# Shaping a nanobody against a Vibrio cholerae response regulator

An arginine on a helix, directly after three acidic residues, marks this site on a response regulator transcription factor from Vibrio cholerae.

Target: MKIMIVEDDRIQATSLKLKLRQLGLDDVILAENGFAALELCNKVGIDLMFCDIRMRQFDGISFFTKIT

Starting nanobody: DVQLVESGGGLVQPGGSLRLSCAASGRDFSIKTMGWFRQAPGKEREFVVAINFRDRTADAVSLEGRFTISRDNAKNTVYLQINSLRPEDTAVYYCASDEYVRDSAYLPEEYVDYWGQGTLVTVSS

The predicted pose of the binder on its target:
């Protein structure tokens, strides 16, 4: 299962990745913003995404519309 | 496990060229920021060049464009082309990887998640 974390705070992104690893979820991609995440979705298959709606460089509504 | 293995180091003459390789394994690095650092004897490790997921590159300005990074995603390998070698380029060269996908190609050392073992480049005087 490939998971993406979209989070502009590197410390928070890394912390969540470590928590997922403790749960046995090791296939995790970290992306700084929604535009990076969208481009990565075109290159790799993502099964589950965690997105911080508060990101300064990304409109969560626009990103969600784009991947659907 | 993630593993980065550098190769291609050796003894070269001033003005010569050398290509270093970094073979990556344990996961797909085609979307990661990959880079090269170096550590000369008695000095701190310093940034040389990096490439991000969009193939944008950033290099240390002090190196005057003599260091070029490229990658071959089919081989999961990055390369460092070093041209116009000088004695001050003598160092151990390290491959580095950042797990956090970013728009910037600049790679701060504190962001590096995985290091290779290093390969020694010696430029004769």
């Amino acid at each position: 299962m490939k998971i993406m974390i979209v989070e502009d705070d590197r410390i928070q992104a890394t912390s969540l990745k470590l928590k997922l690893r403790q749960l046995g979820l090791d296939d995790v991609i970290l992306a700084e913003n929604g535009f990076a995440a969208l481009e990565l979705c075109n290159k790799v298959g993502i099964d589950l995404m965690f997105c911080d709606i508060r990101m300064r460089q990304f409109d969560g509504i626009s990103f969600f519309t784009k991947i659907t | 496990d993630v593993q980065l293995v550098e190769s291609g180091g050796g003894l070269v003459q001033p003005g010569g060229s050398l290509r270093l390789s970094c073979a990556a394994s344990g996961r797909d690095f085609s979307i990661k920021t990959m880079g090269w650092f170096r550590q000369a004897p008695g000095k701190e490790r310093e940034f040389v060049v990096a490439i991000n997921f969009r193939d944008r590159t950033a290099d240390a300005v002090s190196l005057e464009g003599r260091f070029t990074i490229s990658r071959d995603n089919a081989k999961n390998t990055v390369y460092l082309q070093i041209n116009s070698l000088r004695p001050e380029d003598t160092a151990v060269y390290y491959c580095a990887s950042d797990e956090y996908v970013r728009d910037s190609a600049y790679l701060p050392e504190e962001y590096v998640d995985y290091w290779g073992q290093g390969t020694l480049v010696t430029v004769s005087s």

Structures and outcomes alike come from computer prediction, with nothing measured in a laboratory. Numbering is sequential along each chain, not by an antibody scheme. Mutated residues are the binder's, and their contact partners are the target's.

## p.Ile31Leu + p.Tyr100Trp + p.Tyr111Phe

The starting nanobody, the current lead, cannot be placed reliably on the target, so Ile31 in CDR1 and both CDR3 tyrosines lack defined contacts. What would you expect these mutations to do to binding?

Probably weaken it. Placement stays uncertain, leaving no contacts to explain why.

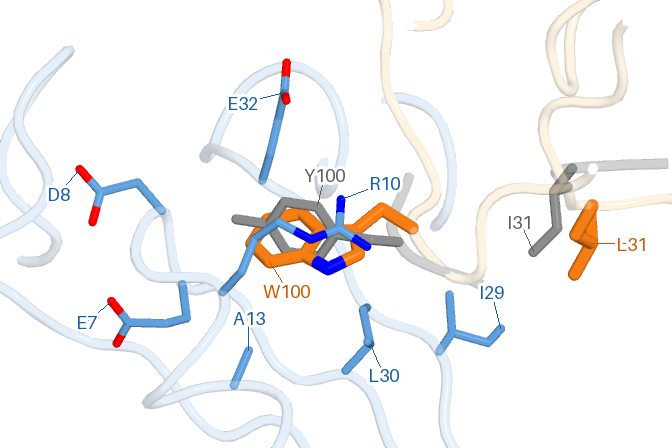
p.Tyr100Trp and p.Ile31Leu (old side chains gray, new orange) with target Arg10, Ile29 and Leu30 (blue). Dashes in these pictures mark polar contacts in a single prediction; the text counts only contacts that most of the models share.

## p.Val101Tyr + p.Asp103Met

Val101 and Asp103, in CDR3, likewise have no defined partners. What is your call: keep, cut or indifferent?

Keep; predicted binding improves, and this becomes the current lead. Tyr101 lies against target Ile29, Leu30 and Leu40, forming backbone-to-backbone hydrogen bonds with Leu30 and Glu32. Met103 meets Phe35 and Ala36, its backbone bonding to Glu32. Together they probably anchor CDR3 by covering nonpolar surface between strand and helix.

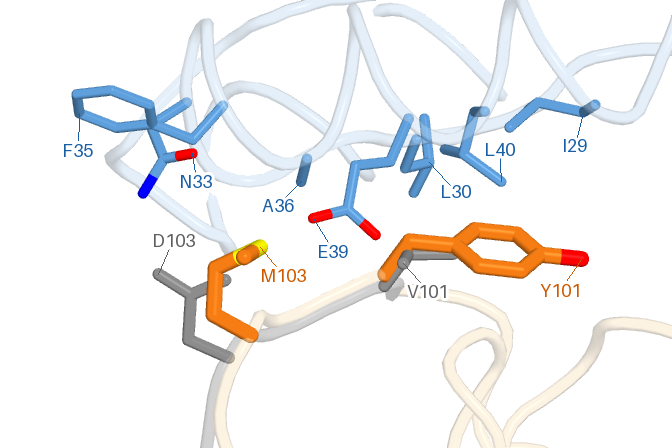
p.Val101Tyr and p.Asp103Met with target Ile29, Leu30, Phe35 and Leu40.

## p.Tyr101Val + p.Arg102Gly + p.Met103Ser

Tyr101 and Met103 cover that surface, while Arg102 rests on target Glu32. Do these mutations disrupt association?

Yes, predicted association is badly disrupted, and no reliable placement remains. Smaller side chains probably sacrifice packing, and glycine may loosen the loop.

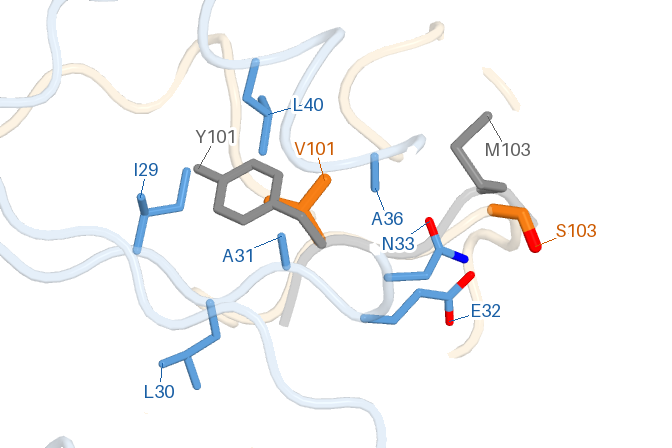
p.Tyr101Val and p.Met103Ser with target Leu30, Glu32 and Ala36.

## p.Asp98Glu + p.Tyr101Ile + p.Tyr111Glu

In CDR3, Asp98 forms a salt bridge with target Arg10, Tyr111 leans on that arginine, and Tyr101 touches Ile29, Leu30 and Leu40. Is binding worse or better?

Much better, by prediction, making this the current lead. Both glutamates pair with Arg10, while Ile101 retains the backbone bonds and Leu40. In CDR1, Arg27 and Asp28 gain salt bridges to target Asp26 and Lys2. Better charge pairing is a plausible cause, though no mutation is isolated.

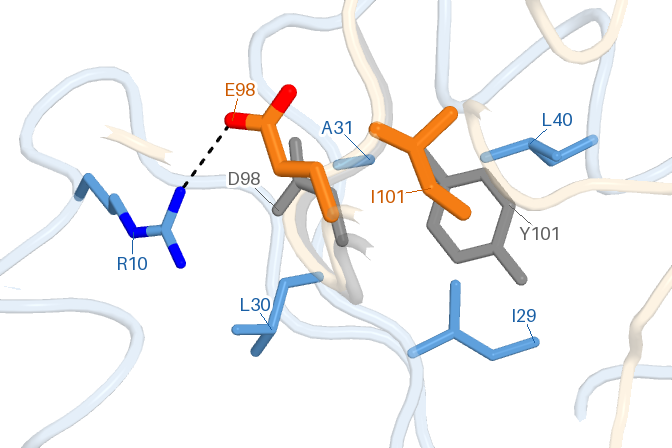
p.Tyr101Ile and p.Asp98Glu with target Arg10, Leu30 and Leu40.

## p.Phe53Leu + p.Glu111Ser + p.Asp113Glu

Phe53 in CDR2 covers the target helix at Ala36, Glu39, Leu40 and Lys43; Glu111 and Asp113 both pair with Arg10. Do these mutations impair binding?

Yes, modelled binding is impaired. Leu53 misses Ala36, Ser111 keeps only a backbone bond to Arg10, and Glu113 has no stable partner. Losing two salt bridges probably contributes.

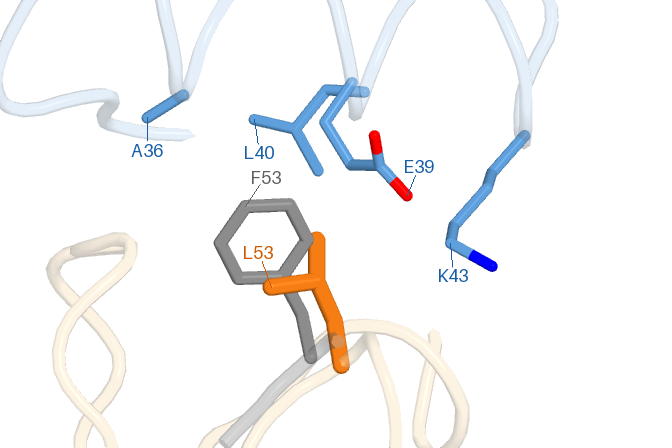
p.Phe53Leu with target Ala36, Glu39, Leu40 and Lys43.

## p.Glu99Lys + p.Tyr100Trp + p.Ile101Met

Glu99 pairs with target Lys17, Tyr100 hydrogen-bonds to the backbone of Glu7 and Asp8, and Ile101 touches Leu40. Is it true that these mutations would impair recognition?

True, predicted recognition suffers greatly, with no dependable placement. Lysine may repel Lys17, and tryptophan may not fit the tyrosine's space.

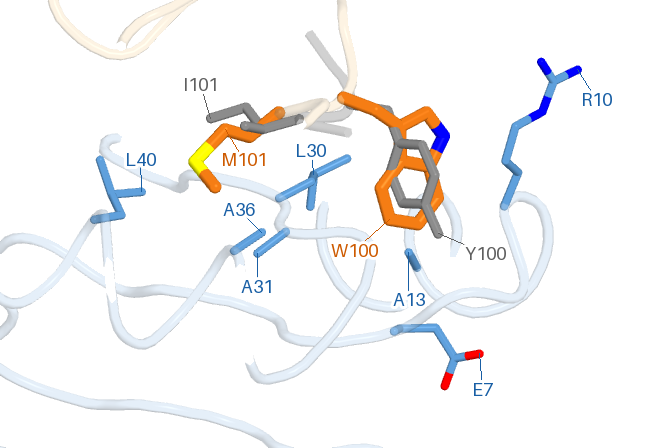
p.Tyr100Trp and p.Ile101Met with target Glu7, Arg10, Leu30 and Leu40.

## p.Ile31Trp + p.Met103Tyr

Ile31 sits against target Ile29, Leu40 and Lys43, and Met103 against Phe35 and Ala36. What should happen to binding strength, if anything?

It is predicted to fall sharply. Tyr103 preserves the methionine's contacts, but Trp31 trades Leu40 and Lys43 for Val44, and CDR1's bridges to target Asp26 and Lys2 vanish. The bulky indole may displace that loop.

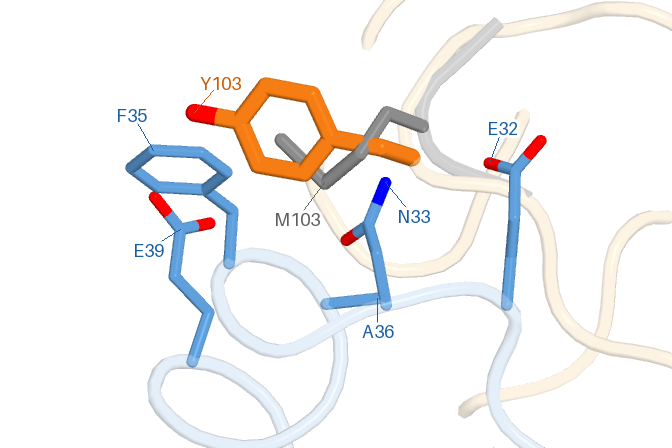
p.Met103Tyr with target Glu32, Phe35 and Ala36.

## p.Phe53Leu + p.Glu111Tyr

Phe53 covers the target helix around Leu40, and Glu111 pairs with Arg10. Keep, cut or indifferent?

Indifferent; predicted binding is about flat, and the current lead stays. Leu53 loses Ala36 but adds a backbone hydrogen bond to Lys43. Tyr111 still touches Arg10, though binder positions 111 and 113 lose their salt bridges. New packing by Tyr100 on target Ala13 and Ile101 on Leu30 may compensate.

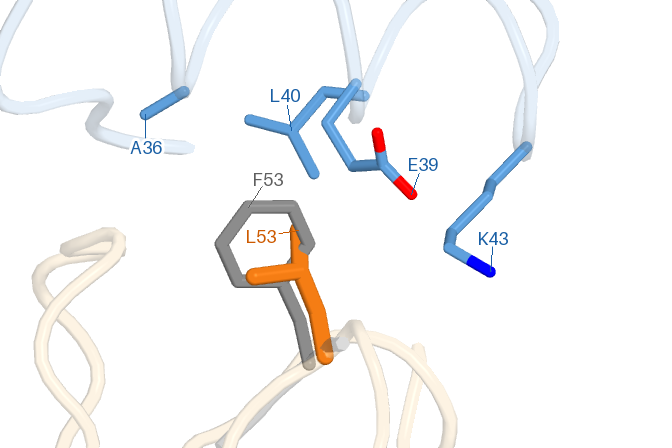
p.Phe53Leu with target Ala36, Leu40 and Lys43.

## p.Arg27Trp + p.Ile31Thr + p.Tyr100Phe

Arg27 pairs with target Asp26 and Asp27, Ile31 touches Ile29, Leu40 and Lys43, and Tyr100 bonds to Glu7 and Asp8. Is association disrupted?

Yes, severely, in the prediction. Trp27 finds no lasting partner, Thr31 retains only Leu40, and Phe100 still packs but lacks the hydrogen-bonding hydroxyl. These losses probably add up.

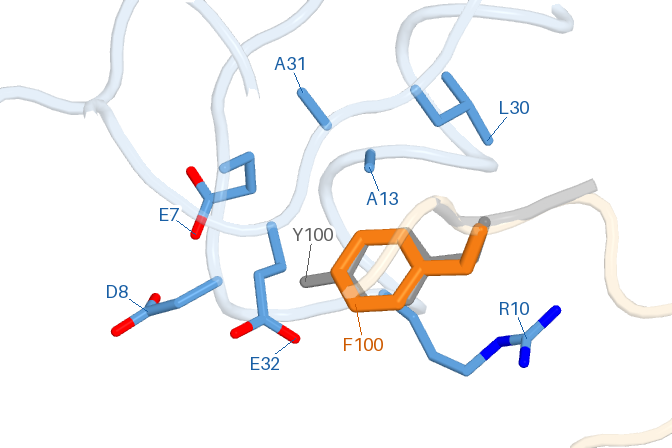
p.Tyr100Phe with target Glu7, Asp8, Arg10 and Leu30.

## p.Ile31Val + p.Met103Asp + p.Glu111Asp

Ile31 and Met103 cover nonpolar target surface around Leu40 and Phe35, while Glu111 holds Arg10. Is binding better or worse?

Far worse, as modelled, and the binder cannot be placed reliably. Aspartate on the methionine's nonpolar patch may be costly, as may shortening the other two side chains.

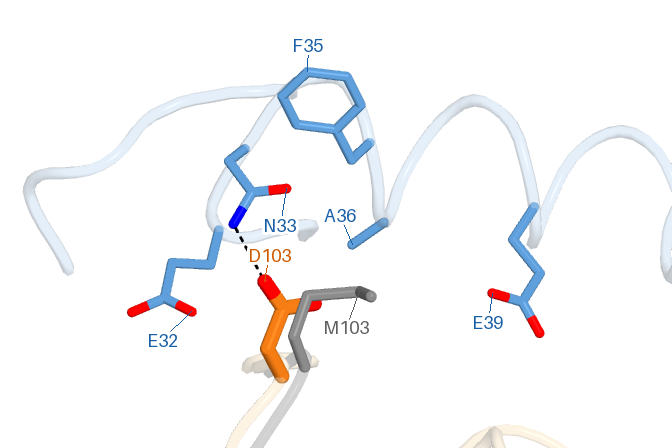
p.Met103Asp with target Glu32, Phe35 and Ala36.

## p.Asp28Glu + p.Glu99Ala + p.Ser104Arg

Asp28 pairs with target Lys2 and touches Ile29, Glu99 pairs with Lys17, and CDR3's Ser104 grazes Glu32. Do these mutations impair binding?

Yes, predicted binding is impaired. Glu28 keeps Lys2 but loses Ile29, Ala99 only brushes Lys17 and Leu30, and Arg104 remains peripheral. The missing Lys17 bridge may contribute.

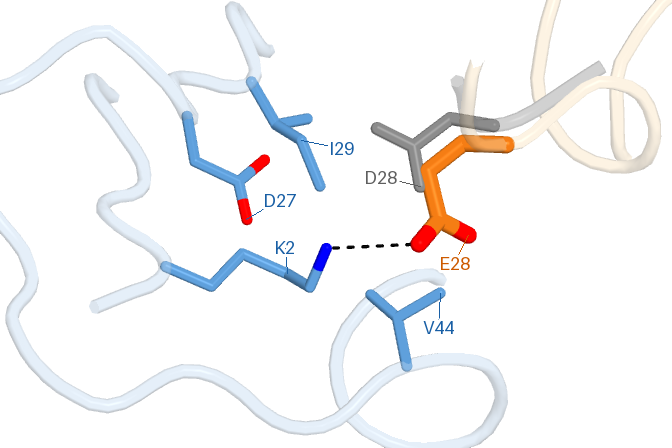
p.Asp28Glu with target Lys2, Asp27 and Ile29.

## p.Ile101Val + p.Met103Asp + p.Glu109Pro

Ile101 meets target Leu40, Met103 meets Phe35 and Ala36, and CDR3's Glu109 has no stable partner. These mutations would impair recognition: true or false?

True, computed recognition is greatly impaired. Val101 keeps the isoleucine's contacts and Pro109 stays unengaged, but Asp103 exchanges its packing for a hydrogen bond to Asn33. That exchange is a likely cost, though proline could also distort the loop.

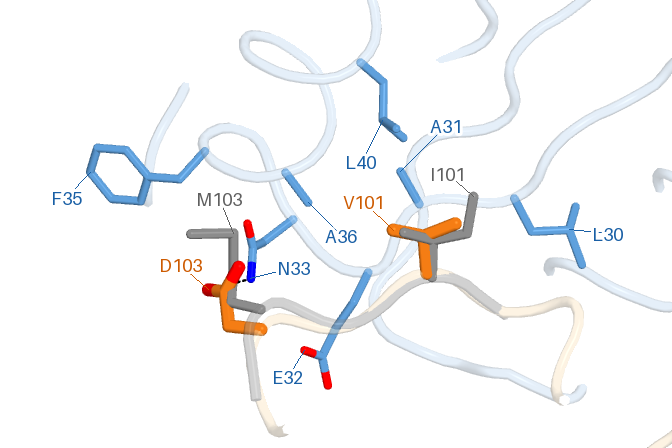
p.Ile101Val and p.Met103Asp with target Asn33, Phe35 and Leu40.

## p.Phe53Trp + p.Glu99Asp + p.Met103Phe

Phe53 and Met103 both touch the target helix at Ala36, and Glu99 reaches Lys17. What effect on binding would you expect?

A large predicted weakening, with no trustworthy placement. Two bulkier residues may crowd the helix, and the shorter acid may fall short of Lys17.

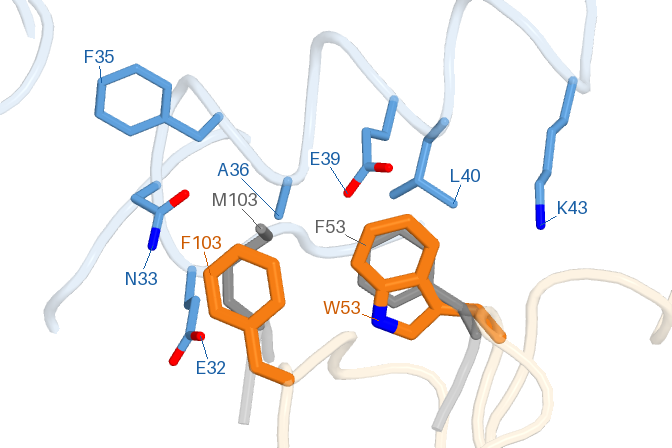
p.Phe53Trp and p.Met103Phe with target Phe35, Ala36 and Leu40.

## p.Glu98Asp + p.Met103Asp + p.Glu111Tyr

Both glutamates pair with target Arg10, and Met103 covers Phe35 and Ala36. Would you keep this design, cut it or be indifferent?

Cut; predicted binding worsens greatly. Asp98 retains its salt bridge, whereas Tyr111 cannot form one. Asp103 bonds to Asn33 but sits near negatively charged Glu32, and CDR1 loses its bridges to target Asp26 and Lys2. Repulsion and lost packing probably contribute.

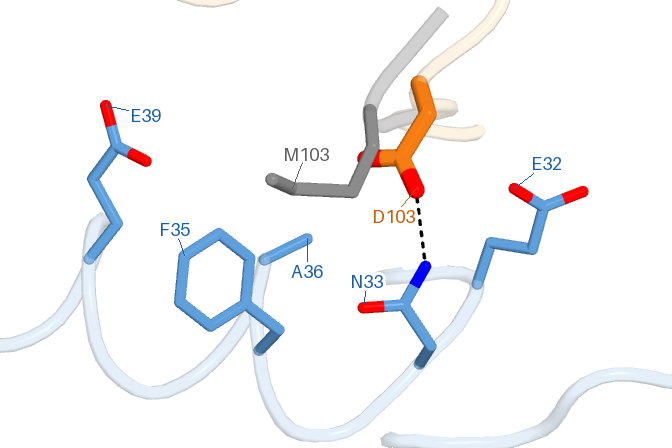
p.Met103Asp with target Glu32, Asn33 and Phe35.

## p.Ile101Tyr + p.Arg102Lys + p.Pro108Arg

Ile101 touches target Leu40, Arg102 rests on Glu32 near the target's positive Arg10, and CDR3's Pro108 has no lasting contact. Do these mutations disrupt association?

No, predicted association is promoted, and this becomes the current lead. Tyr101 adds packing against Ile29 and Leu30, Lys102 keeps Glu32 without approaching Arg10, and Arg108 stays unengaged. The binder's framework Asp1 gains a bridge to target Arg21. Broader packing and less repulsion may both help.

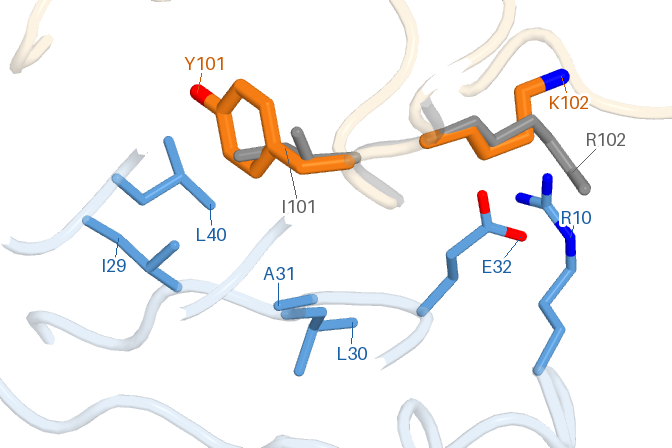
p.Ile101Tyr and p.Arg102Lys with target Arg10, Ile29, Leu30 and Glu32.

## p.Arg27Thr + p.Asp28Glu + p.Glu111Asp

Arg27 pairs with target Asp26 and Asp27, Asp28 with Lys2, and Glu111 now simply rests against Arg10. Does binding get worse or better?

Worse, by prediction. Glu28 and Asp111 keep those partners, but Thr27 disengages, and the bridges to target Lys17 and Arg21 disappear. Reduced charge pairing is the likely reason.

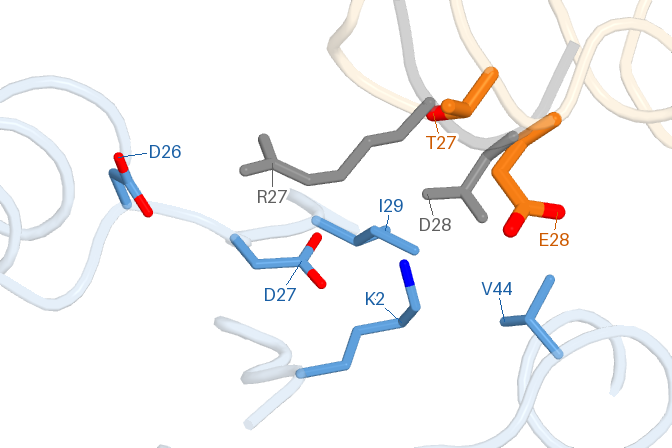
p.Asp28Glu and p.Arg27Thr with target Lys2, Asp26 and Asp27.

## p.Arg54His + p.Glu99Ser + p.Tyr100Phe

Arg54 in CDR2 pairs with target Glu39, Glu99 with Lys17, and Tyr100 bonds to the backbone of Glu7 and Asp8. Is binding impaired?

Yes, modelled binding is heavily impaired, and placement becomes uncertain. Each mutation probably removes a polar link, but their shares cannot be separated.

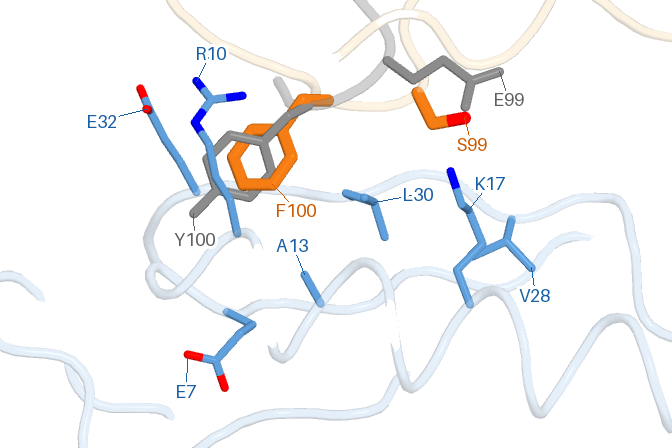
p.Tyr100Phe and p.Glu99Ser with target Glu7, Arg10 and Lys17.

## p.Tyr101Val + p.Glu111Tyr

Tyr101 spans target Ile29, Leu30 and Leu40, and Glu111 touches Arg10. Is it true that recognition would suffer?

True, predicted recognition drops steeply. Val101 keeps the backbone bonds but packs only against Leu40, while Tyr111 still engages Arg10. Since Tyr111 is tolerated alongside Leu53 in an earlier design, valine is the likelier cause.

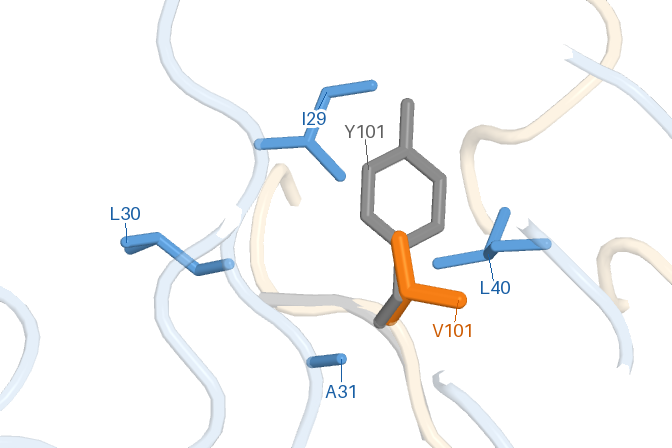
p.Tyr101Val with target Ile29, Leu30 and Leu40.

## What the target wants from a binder

The best design carries p.Asp98Glu + p.Val101Tyr + p.Arg102Lys + p.Asp103Met + p.Pro108Arg + p.Tyr111Glu. Its interface is confidently modelled, and its predicted binding far exceeds the starting nanobody's.

Final nanobody: DVQLVESGGGLVQPGGSLRLSCAASGRDFSIKTMGWFRQAPGKEREFVVAINFRDRTADAVSLEGRFTISRDNAKNTVYLQINSLRPEDTAVYYCASEEYYKMSAYLREEEVDYWGQGTLVTVSS

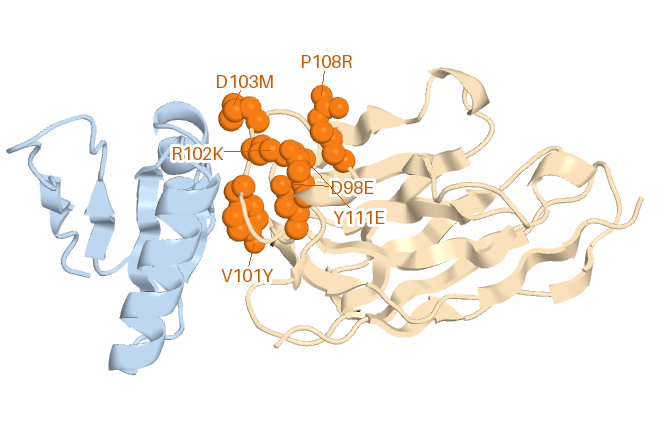
The final complex, target pale blue and binder pale orange, with side chains changed from the start as orange spheres.

The predictions favor a CDR3 whose backbone pairs with target Leu30 and Glu32. On the binder, they favor tyrosine at 100 for its hydroxyl, tyrosine or isoleucine at 101 against target Leu40, and methionine at 103 over Phe35 and Ala36. Isoleucine at 31 and phenylalanine, or perhaps leucine, at 53 cover the same helix.

Around this core, they favor complementary charges: acids at binder positions 98, 99 and 28 for target Arg10, Lys17 and Lys2, and arginines at 27 and 54 for target Asp26, Asp27 and Glu39. Position 111 appears more forgiving.

They disfavor aspartate at 103, valine at 101, replacing Tyr100 or Glu99, and tryptophan at 31 or 53. Because every design combines mutations, each of these preferences is an inference.